Q: The target is a bZIP transcription factor from Haloferacales: MGFGDTAKKIQTLADKAERTYQKINELREEVETTQSTVVETSERVQLLENEMAEQRAVLDAVARGVGVDLESVSTEAHITDAEAAATDGDGADATAESGGESGEQ

The starting minibinder is: NDPNSPAGRVARAAERALRKTEKNLRILRFTARMFRVAREKVKEKVGGREGAEIIEIIDEQLRKNKRIQRKLRELIEELQ

Structure prediction before any mutation:
């Protein structure tokens, strides 16, 4: 085995090591990007949860204002939800076949 | 393929965020149904201008609810 063969093998190993190192860096960057997405998404969800809490406060105020027991409203909403699930999105928007989505309005 | 690696921990955090967002979407769907029930009770028990004003408040909330649901569905797509 001559000097040229050994030098070529060493160069091949160095090239592989460099490619491996670059791949590791690419994976690290992908992980950091995913982590950033999770953080940003969590913050946006928190803001939407605040809007949900405000909406619940409005529901409570309406129920109180018209003398409607919120437990009764919740019970009837639960029954309506079960009926919608049983009809499988039948009356969601009356277009029927347009939605691959839940069919909820 | 180590679930406790930095990549594995990020994957589990994304899964938790996804489950929380899906739960919030279910809560919003049920809240919309509660508003629809409340709307019918207002029609039944409160007439005239007062009833109409309360129904408009409910309808505004239903529009907001639909907008929030759409935003949550978009976030679910980003997490998948």
């Amino acid at each position: 085995m001559g000097f040229g063969d050994t030098a070529k093998k060493i160069q091949t190993l160095a090239d592989k090591a460099e490619r491996t190192y670059q791949k590791i860096n690419e994976l690290r960057e992908e992980v950091e990007t995913t982590q950033s997405t999770v953080v940003e998404t969590s913050e946006r969800v928190q803001l939407l949860e605040n809007e949900m809490a405000e909406q619940r406060a409005v529901l409570d105020a309406v129920a109180r204002g018209v003398g409607v027991d919120l437990e009764s409203v919740s019970t009837e909403a639960h029954i309506t939800d079960a009926e919608a699930a049983a009809t499988d999105g039948d009356g969601a928007d009356a277009t029927a076949e347009s939605g691959g989505e839940s069919g909820e309005q | 393929n180590d679930p406790n690696s930095p990549a594995g921990r990020v994957a589990r955090a994304a899964e938790r965020a996804l489950r929380k967002t899906e739960k919030n979407l279910r809560i919003l769907r049920f809240t919309a149904r509660m508003f629809r029930v409340a709307r019918e009770k207002v029609k039944e028990k409160v007439g005239g201008r007062e009833g109409a004003e309360i129904i408009e408040i409910i309808d505004e909330q239903l529009r907001k609810n639909k907008r929030i649901q759409r935003k949550l569905r978009e976030l679910i797509e980003e997490l998948q």

A: All structures and effects on binding described here come from a structure prediction model, not from laboratory measurement.

Q: In the binder's first helix, Asn24 hydrogen-bonds to target Glu49 and rests against Met52. Tell me whether mutating Asn24 to Ile gains or loses affinity.

A: It loses a great deal of predicted affinity, and no reliable binding arrangement emerges. Isoleucine's side chain cannot hydrogen-bond, which probably leaves Glu49 without a partner.

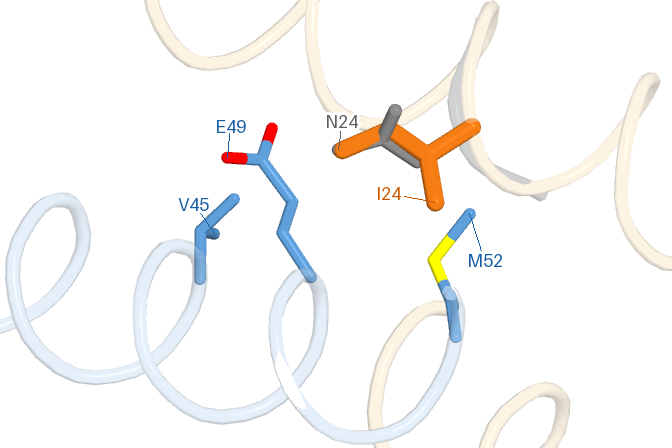
Asn24 (gray) to Ile (orange), overlaid on the earlier pose, with target Val45, Glu49 and Met52 in blue. In every panel, a dashed line is a polar contact in that particular model; some don't hold up in repeat predictions, and the text doesn't count them.

Q: Binder Ala17, in the same helix, only grazes target Val38 and Ser42. True or false: the Ala17 to Leu variant binds less tightly than the starting design.

A: False; it is predicted to bind more tightly and becomes the working design. Leucine reaches target Val38, Thr41, Ser42 and Val45, apparently filling space that alanine leaves empty.

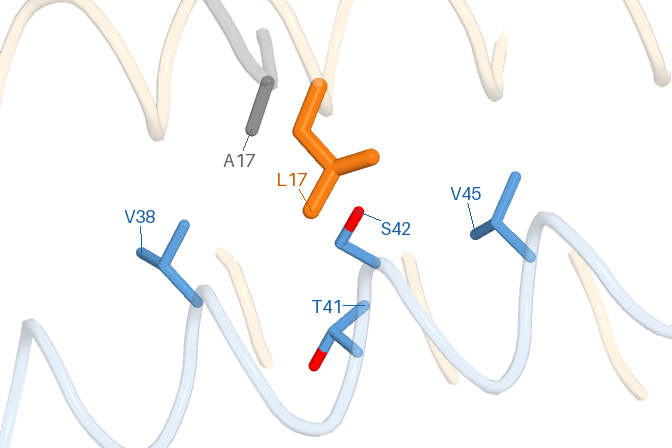
Ala17 to Leu, with target Val38, Thr41, Ser42 and Val45.

Q: In the binder's second helix, Gln61 hydrogen-bonds to target Gln55 and touches Val58. Does Gln61 to Thr leave affinity intact?

A: No, predicted affinity drops sharply. Threonine still touches Gln55 but seems too short to keep the hydrogen bonds or reach Val58. Binder Thr31 also loses contact with Gln55.

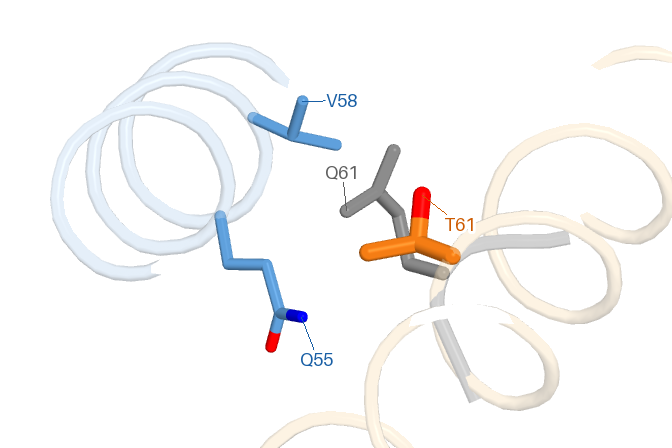
Gln61 to Thr, with the earlier binder overlaid on the new pose, beside target Gln55 and Val58.

Q: The next step combines Gln61 to His, Ile68 to Leu and Leu79 to Asn in that helix. Ile68 lies against target Leu48 and Glu51, and Leu79 against Thr41. Is affinity gained or lost?

A: It is predicted to be lost. Histidine keeps the hydrogen bonds to target Gln55, but binder Asn65 loses its own. Leu68 gives up target Leu48, and Asn79 hardly reaches Thr41. Thinner nonpolar packing may contribute, though no single mutation can be blamed.

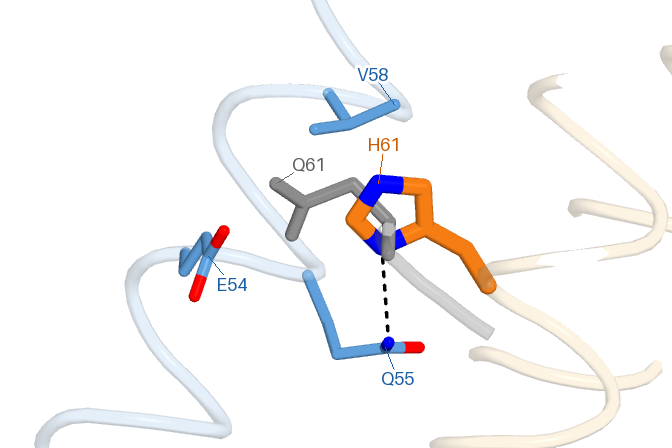
Gln61 to His, with target Glu54, Gln55 and Val58.

Q: Binder Thr21, in the first helix, just brushes target Val45. True or false: Thr21 to Trp weakens binding.

A: True, modelled binding is far weaker. Tryptophan covers target Thr41, Ser42 and Val45, while binder Leu17 loses its hold on Thr41 and Val45. The large ring probably crowds out a useful neighbour.

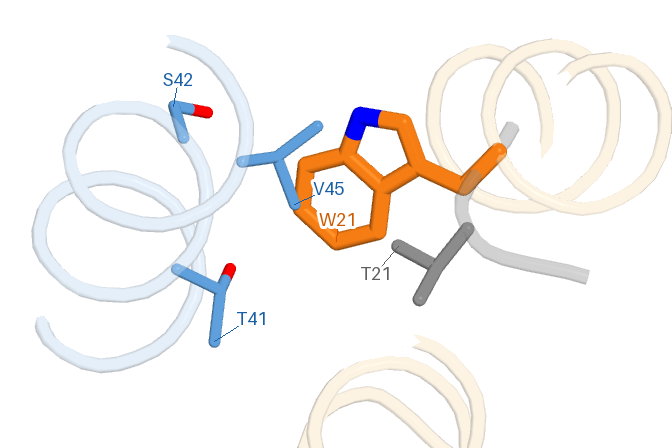
Thr21 to Trp, with target Thr41, Ser42 and Val45.

Q: Binder Met34, further along that helix, touches target Leu59 and Leu70. Does affinity survive Met34 to Ala together with Gln61 to Ile and Ile68 to Leu?

A: No, computed affinity falls steeply, and the binder shifts position. Ala34 keeps only Leu59, and Ile61 makes no hydrogen bonds to target Gln55, while Leu68 retains target Leu48 and Glu51. The losses at 34 and 61 are plausible causes, but their effects cannot be separated.

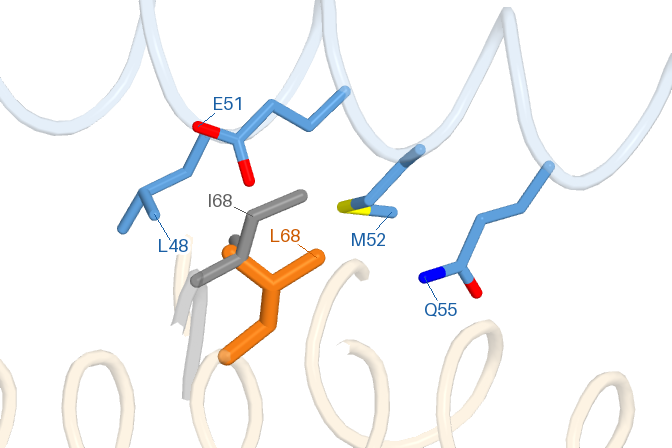
Ile68 to Leu, with target Leu48, Glu51, Met52 and Gln55.

Q: Back at binder Asn24, the hydrogen-bond partner of target Glu49, does Asn24 to Tyr gain or lose affinity?

A: It loses heavily in the prediction, leaving no trustworthy complex. Tyrosine can donate a hydrogen bond, so this result and the isoleucine one suggest that the site needs compactness as well as polarity.

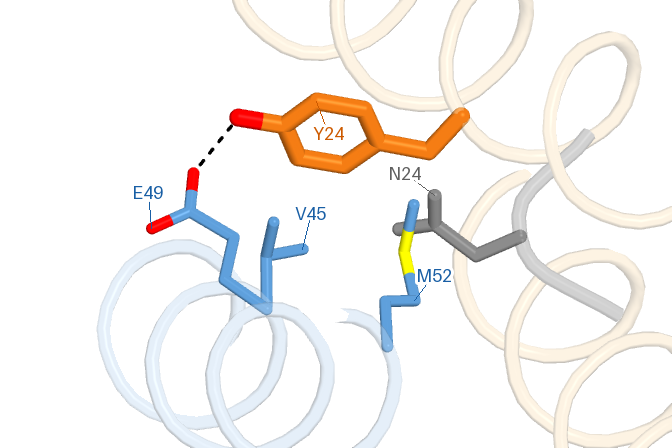
Asn24 to Tyr, with target Val45, Glu49 and Met52.

Q: Binder Ala38, in the first helix, scarcely reaches target Val62. True or false: Ala38 to Leu binds less tightly than the working design.

A: False; tighter binding is predicted, and Leu38 joins Leu17 in the working design. It settles against target Val62, Ala63 and Val68, likely burying more of this hydrophobic patch. Binder Lys45 also gains a hydrogen bond to the backbone of target Gly67.

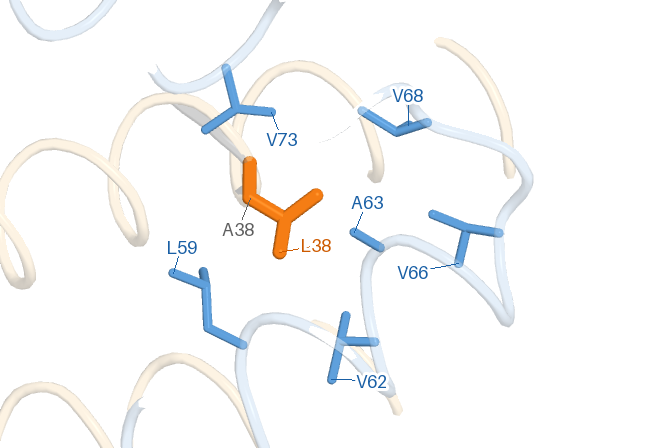
Ala38 to Leu, with the earlier binder overlaid on the new pose, beside target Val62, Ala63 and Val68.

Q: Binder Leu38 now sits on that patch, Ile68 on target Leu48 and Glu51, and Leu79 on Thr41. Do Leu38 to Asp, Ile68 to Met and Leu79 to Phe together leave affinity intact?

A: No, expected affinity plunges, and the binder cannot be placed with confidence. Burying a charged aspartate among nonpolar residues is a likely cost, although the other mutations may contribute.

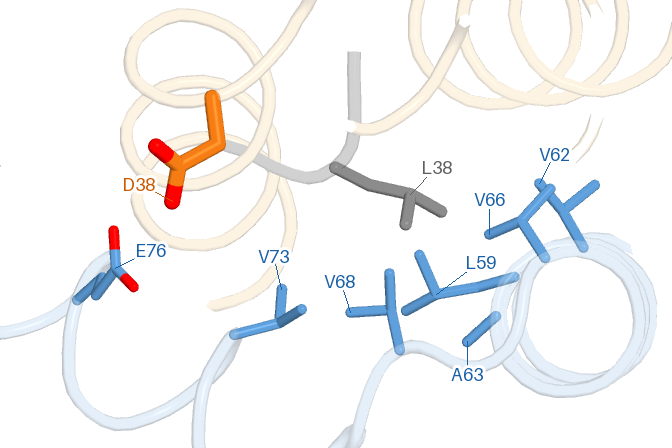
Leu38 to Asp, overlaid on the earlier pose, with target Val62, Ala63 and Val68.

Q: Binder Phe30, in the first helix, leans on target Ser74, Ala77 and His78. Tell me whether Phe30 to Val gains or loses affinity.

A: Neither; predicted affinity is about the same, and Phe30 stays. Valine touches target His78 and Asp81, and binder Arg33 picks up Ala77, perhaps making up for the missing ring.

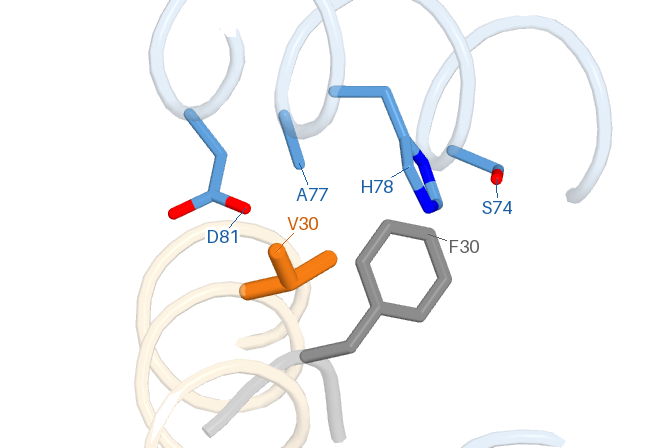
Phe30 to Val, with target Ser74, Ala77, His78 and Asp81.

Q: Binder Lys45, ending the first helix, hydrogen-bonds to the backbone of target Val66 and Gly67. True or false: combining Leu38 to His, Lys45 to Leu and Ile68 to Val weakens binding.

A: True, predicted binding is much weaker, with no dependable structure to inspect. Polar histidine may suit the hydrophobic patch poorly, leucine cannot make lysine's hydrogen bonds, and valine has less reach than isoleucine. Their separate shares are unknown.

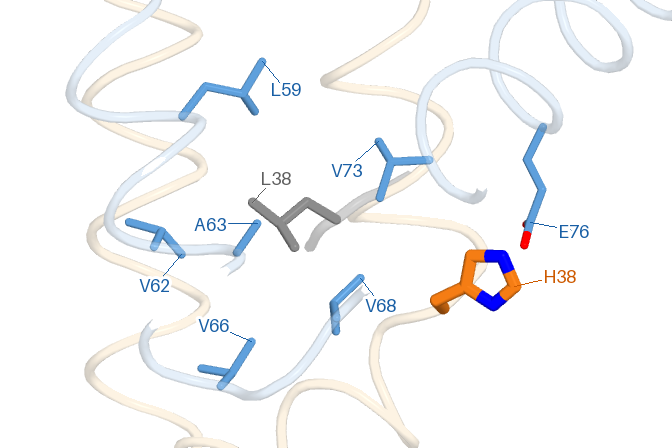
Leu38 to His, overlaid on the earlier pose, with target Val62, Ala63 and Val68.

Q: Binder Leu28 touches target Met52. In the second helix, Leu75 contacts target Thr41 and Arg44, and Glu78 skims Thr41. Does affinity hold with Leu28 to Ala, Leu75 to Ala and Glu78 to Thr?

A: Predicted affinity actually increases, so all three enter the working design. Ala28 keeps Met52, while Ala75 and Thr78 make only faint contact. Binder Thr21, Leu38 and Ile68 gain packing against target Val45, Leu59 and Met52, respectively. Smaller side chains may let the helices seat better, but the contacts give no clear explanation.

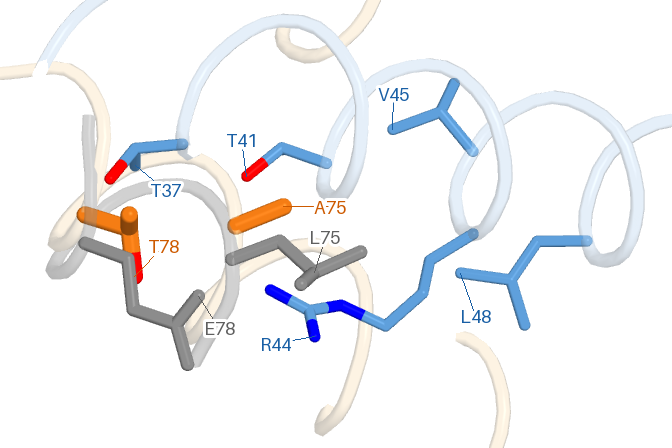
Leu75 to Ala and Glu78 to Thr, with target Thr37, Thr41, Arg44 and Val45.

Q: Binder Lys45 still bonds to the target backbone at Val66 and Gly67. Does Lys45 to Tyr gain or lose affinity?

A: Neither; computed affinity hardly moves, and Lys45 remains. Tyrosine merely grazes target Val68, which suggests those hydrogen bonds add little.

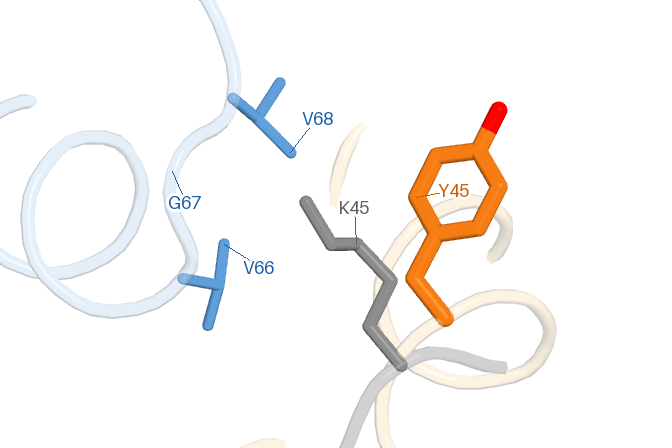
Lys45 to Tyr, with target Val66, Gly67 and Val68.

Q: In the binder's first helix, Val10 meets target Thr34 and Gln35, Lys20 forms a salt bridge with Glu49, and Met34 now touches Leu59, Val73 and Ser74. True or false: a step with Val10 to Ala, Lys20 to Ser and Met34 to Tyr loosens binding.

A: True, it is predicted to bind less tightly. Tyr34 hydrogen-bonds to target Ser74 but loses Val73, Ala10 makes little contact, and the salt bridge disappears. Any of these losses could be responsible.

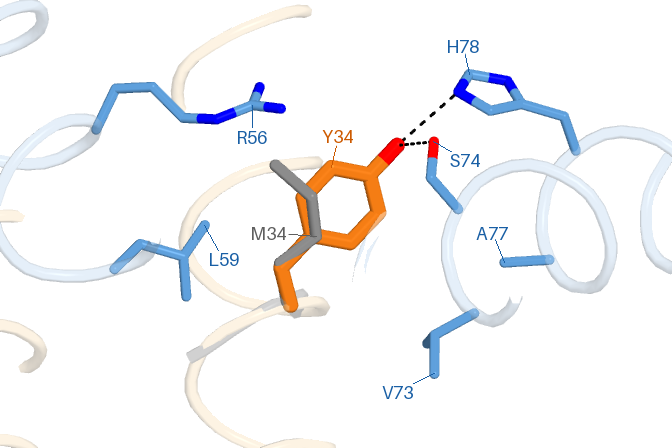
Met34 to Tyr, with target Leu59, Val73 and Ser74.

Q: Neighbouring binder Phe35 rests on target Gln55 and Leu59. Does Phe35 to Tyr leave affinity intact?

A: Yes, modelled affinity is essentially intact, and Phe35 is kept. Tyrosine preserves the packing and adds hydrogen bonds to both residues' backbone, perhaps only repaying the cost of stripping water from its hydroxyl.

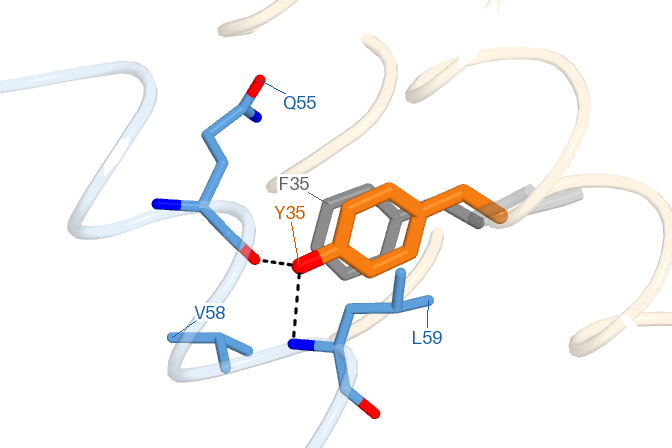
Phe35 to Tyr, with target Gln55, Val58 and Leu59.

Q: Binder Ala13, in the first helix, lightly touches target Val38, and Lys64, in the second, brushes Glu51 and Gln55. Tell me whether Ala13 to Arg, Phe35 to Tyr and Lys64 to Trp together gain or lose affinity.

A: Neither; predicted affinity is roughly equal, so the working design stands. Arg13 lies on Val38, Tyr35 repeats its backbone bonds, and Trp64 hydrogen-bonds to Glu51 while covering target Glu54 and Gln55. The contacts do not explain the lack of benefit.

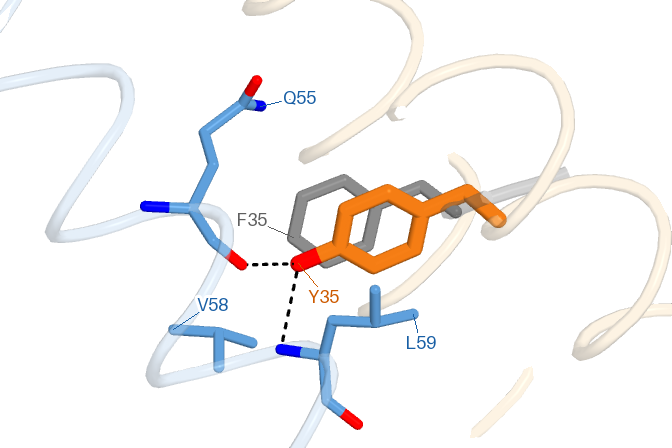
Phe35 to Tyr in the combined variant, with target Gln55, Val58 and Leu59.

Q: Which design comes out best overall?

A: The one carrying Ala17 to Leu, Leu28 to Ala, Ala38 to Leu, Leu75 to Ala and Glu78 to Thr. Its interface is confidently modelled, and it is predicted to bind far better than the start: NDPNSPAGRVARAAERLLRKTEKNLRIARFTARMFRVLREKVKEKVGGREGAEIIEIIDEQLRKNKRIQRKLREAIETLQ

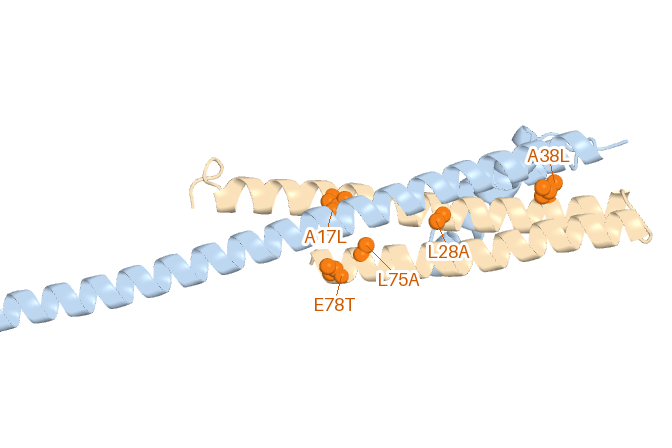
The final complex, with the target pale blue, the binder pale orange and side chains that differ from the start as orange spheres.

Q: What does this target want from a binder?

A: The predictions favor leucine at binder position 17, against target Val38 and Val45, and at 38, against Leu59, Val62, Ala63 and Val68. Between these hydrophobic anchors, they favor well-fitted hydrogen-bonding side chains: Asn24 for target Glu49 and Gln61 for target Gln55. Keeping binder Val10, Lys20 and Met34 is supported only as a group, as are smaller residues at 28, 75 and 78. Positions 30, 35 and 45 tolerate the replacements tried.

They argue against a bulky ring at 21, a nonpolar or oversized residue at 24, a short one at 61 and, less certainly, a polar or charged one at 38. Extra contacts alone do not guarantee better predicted binding.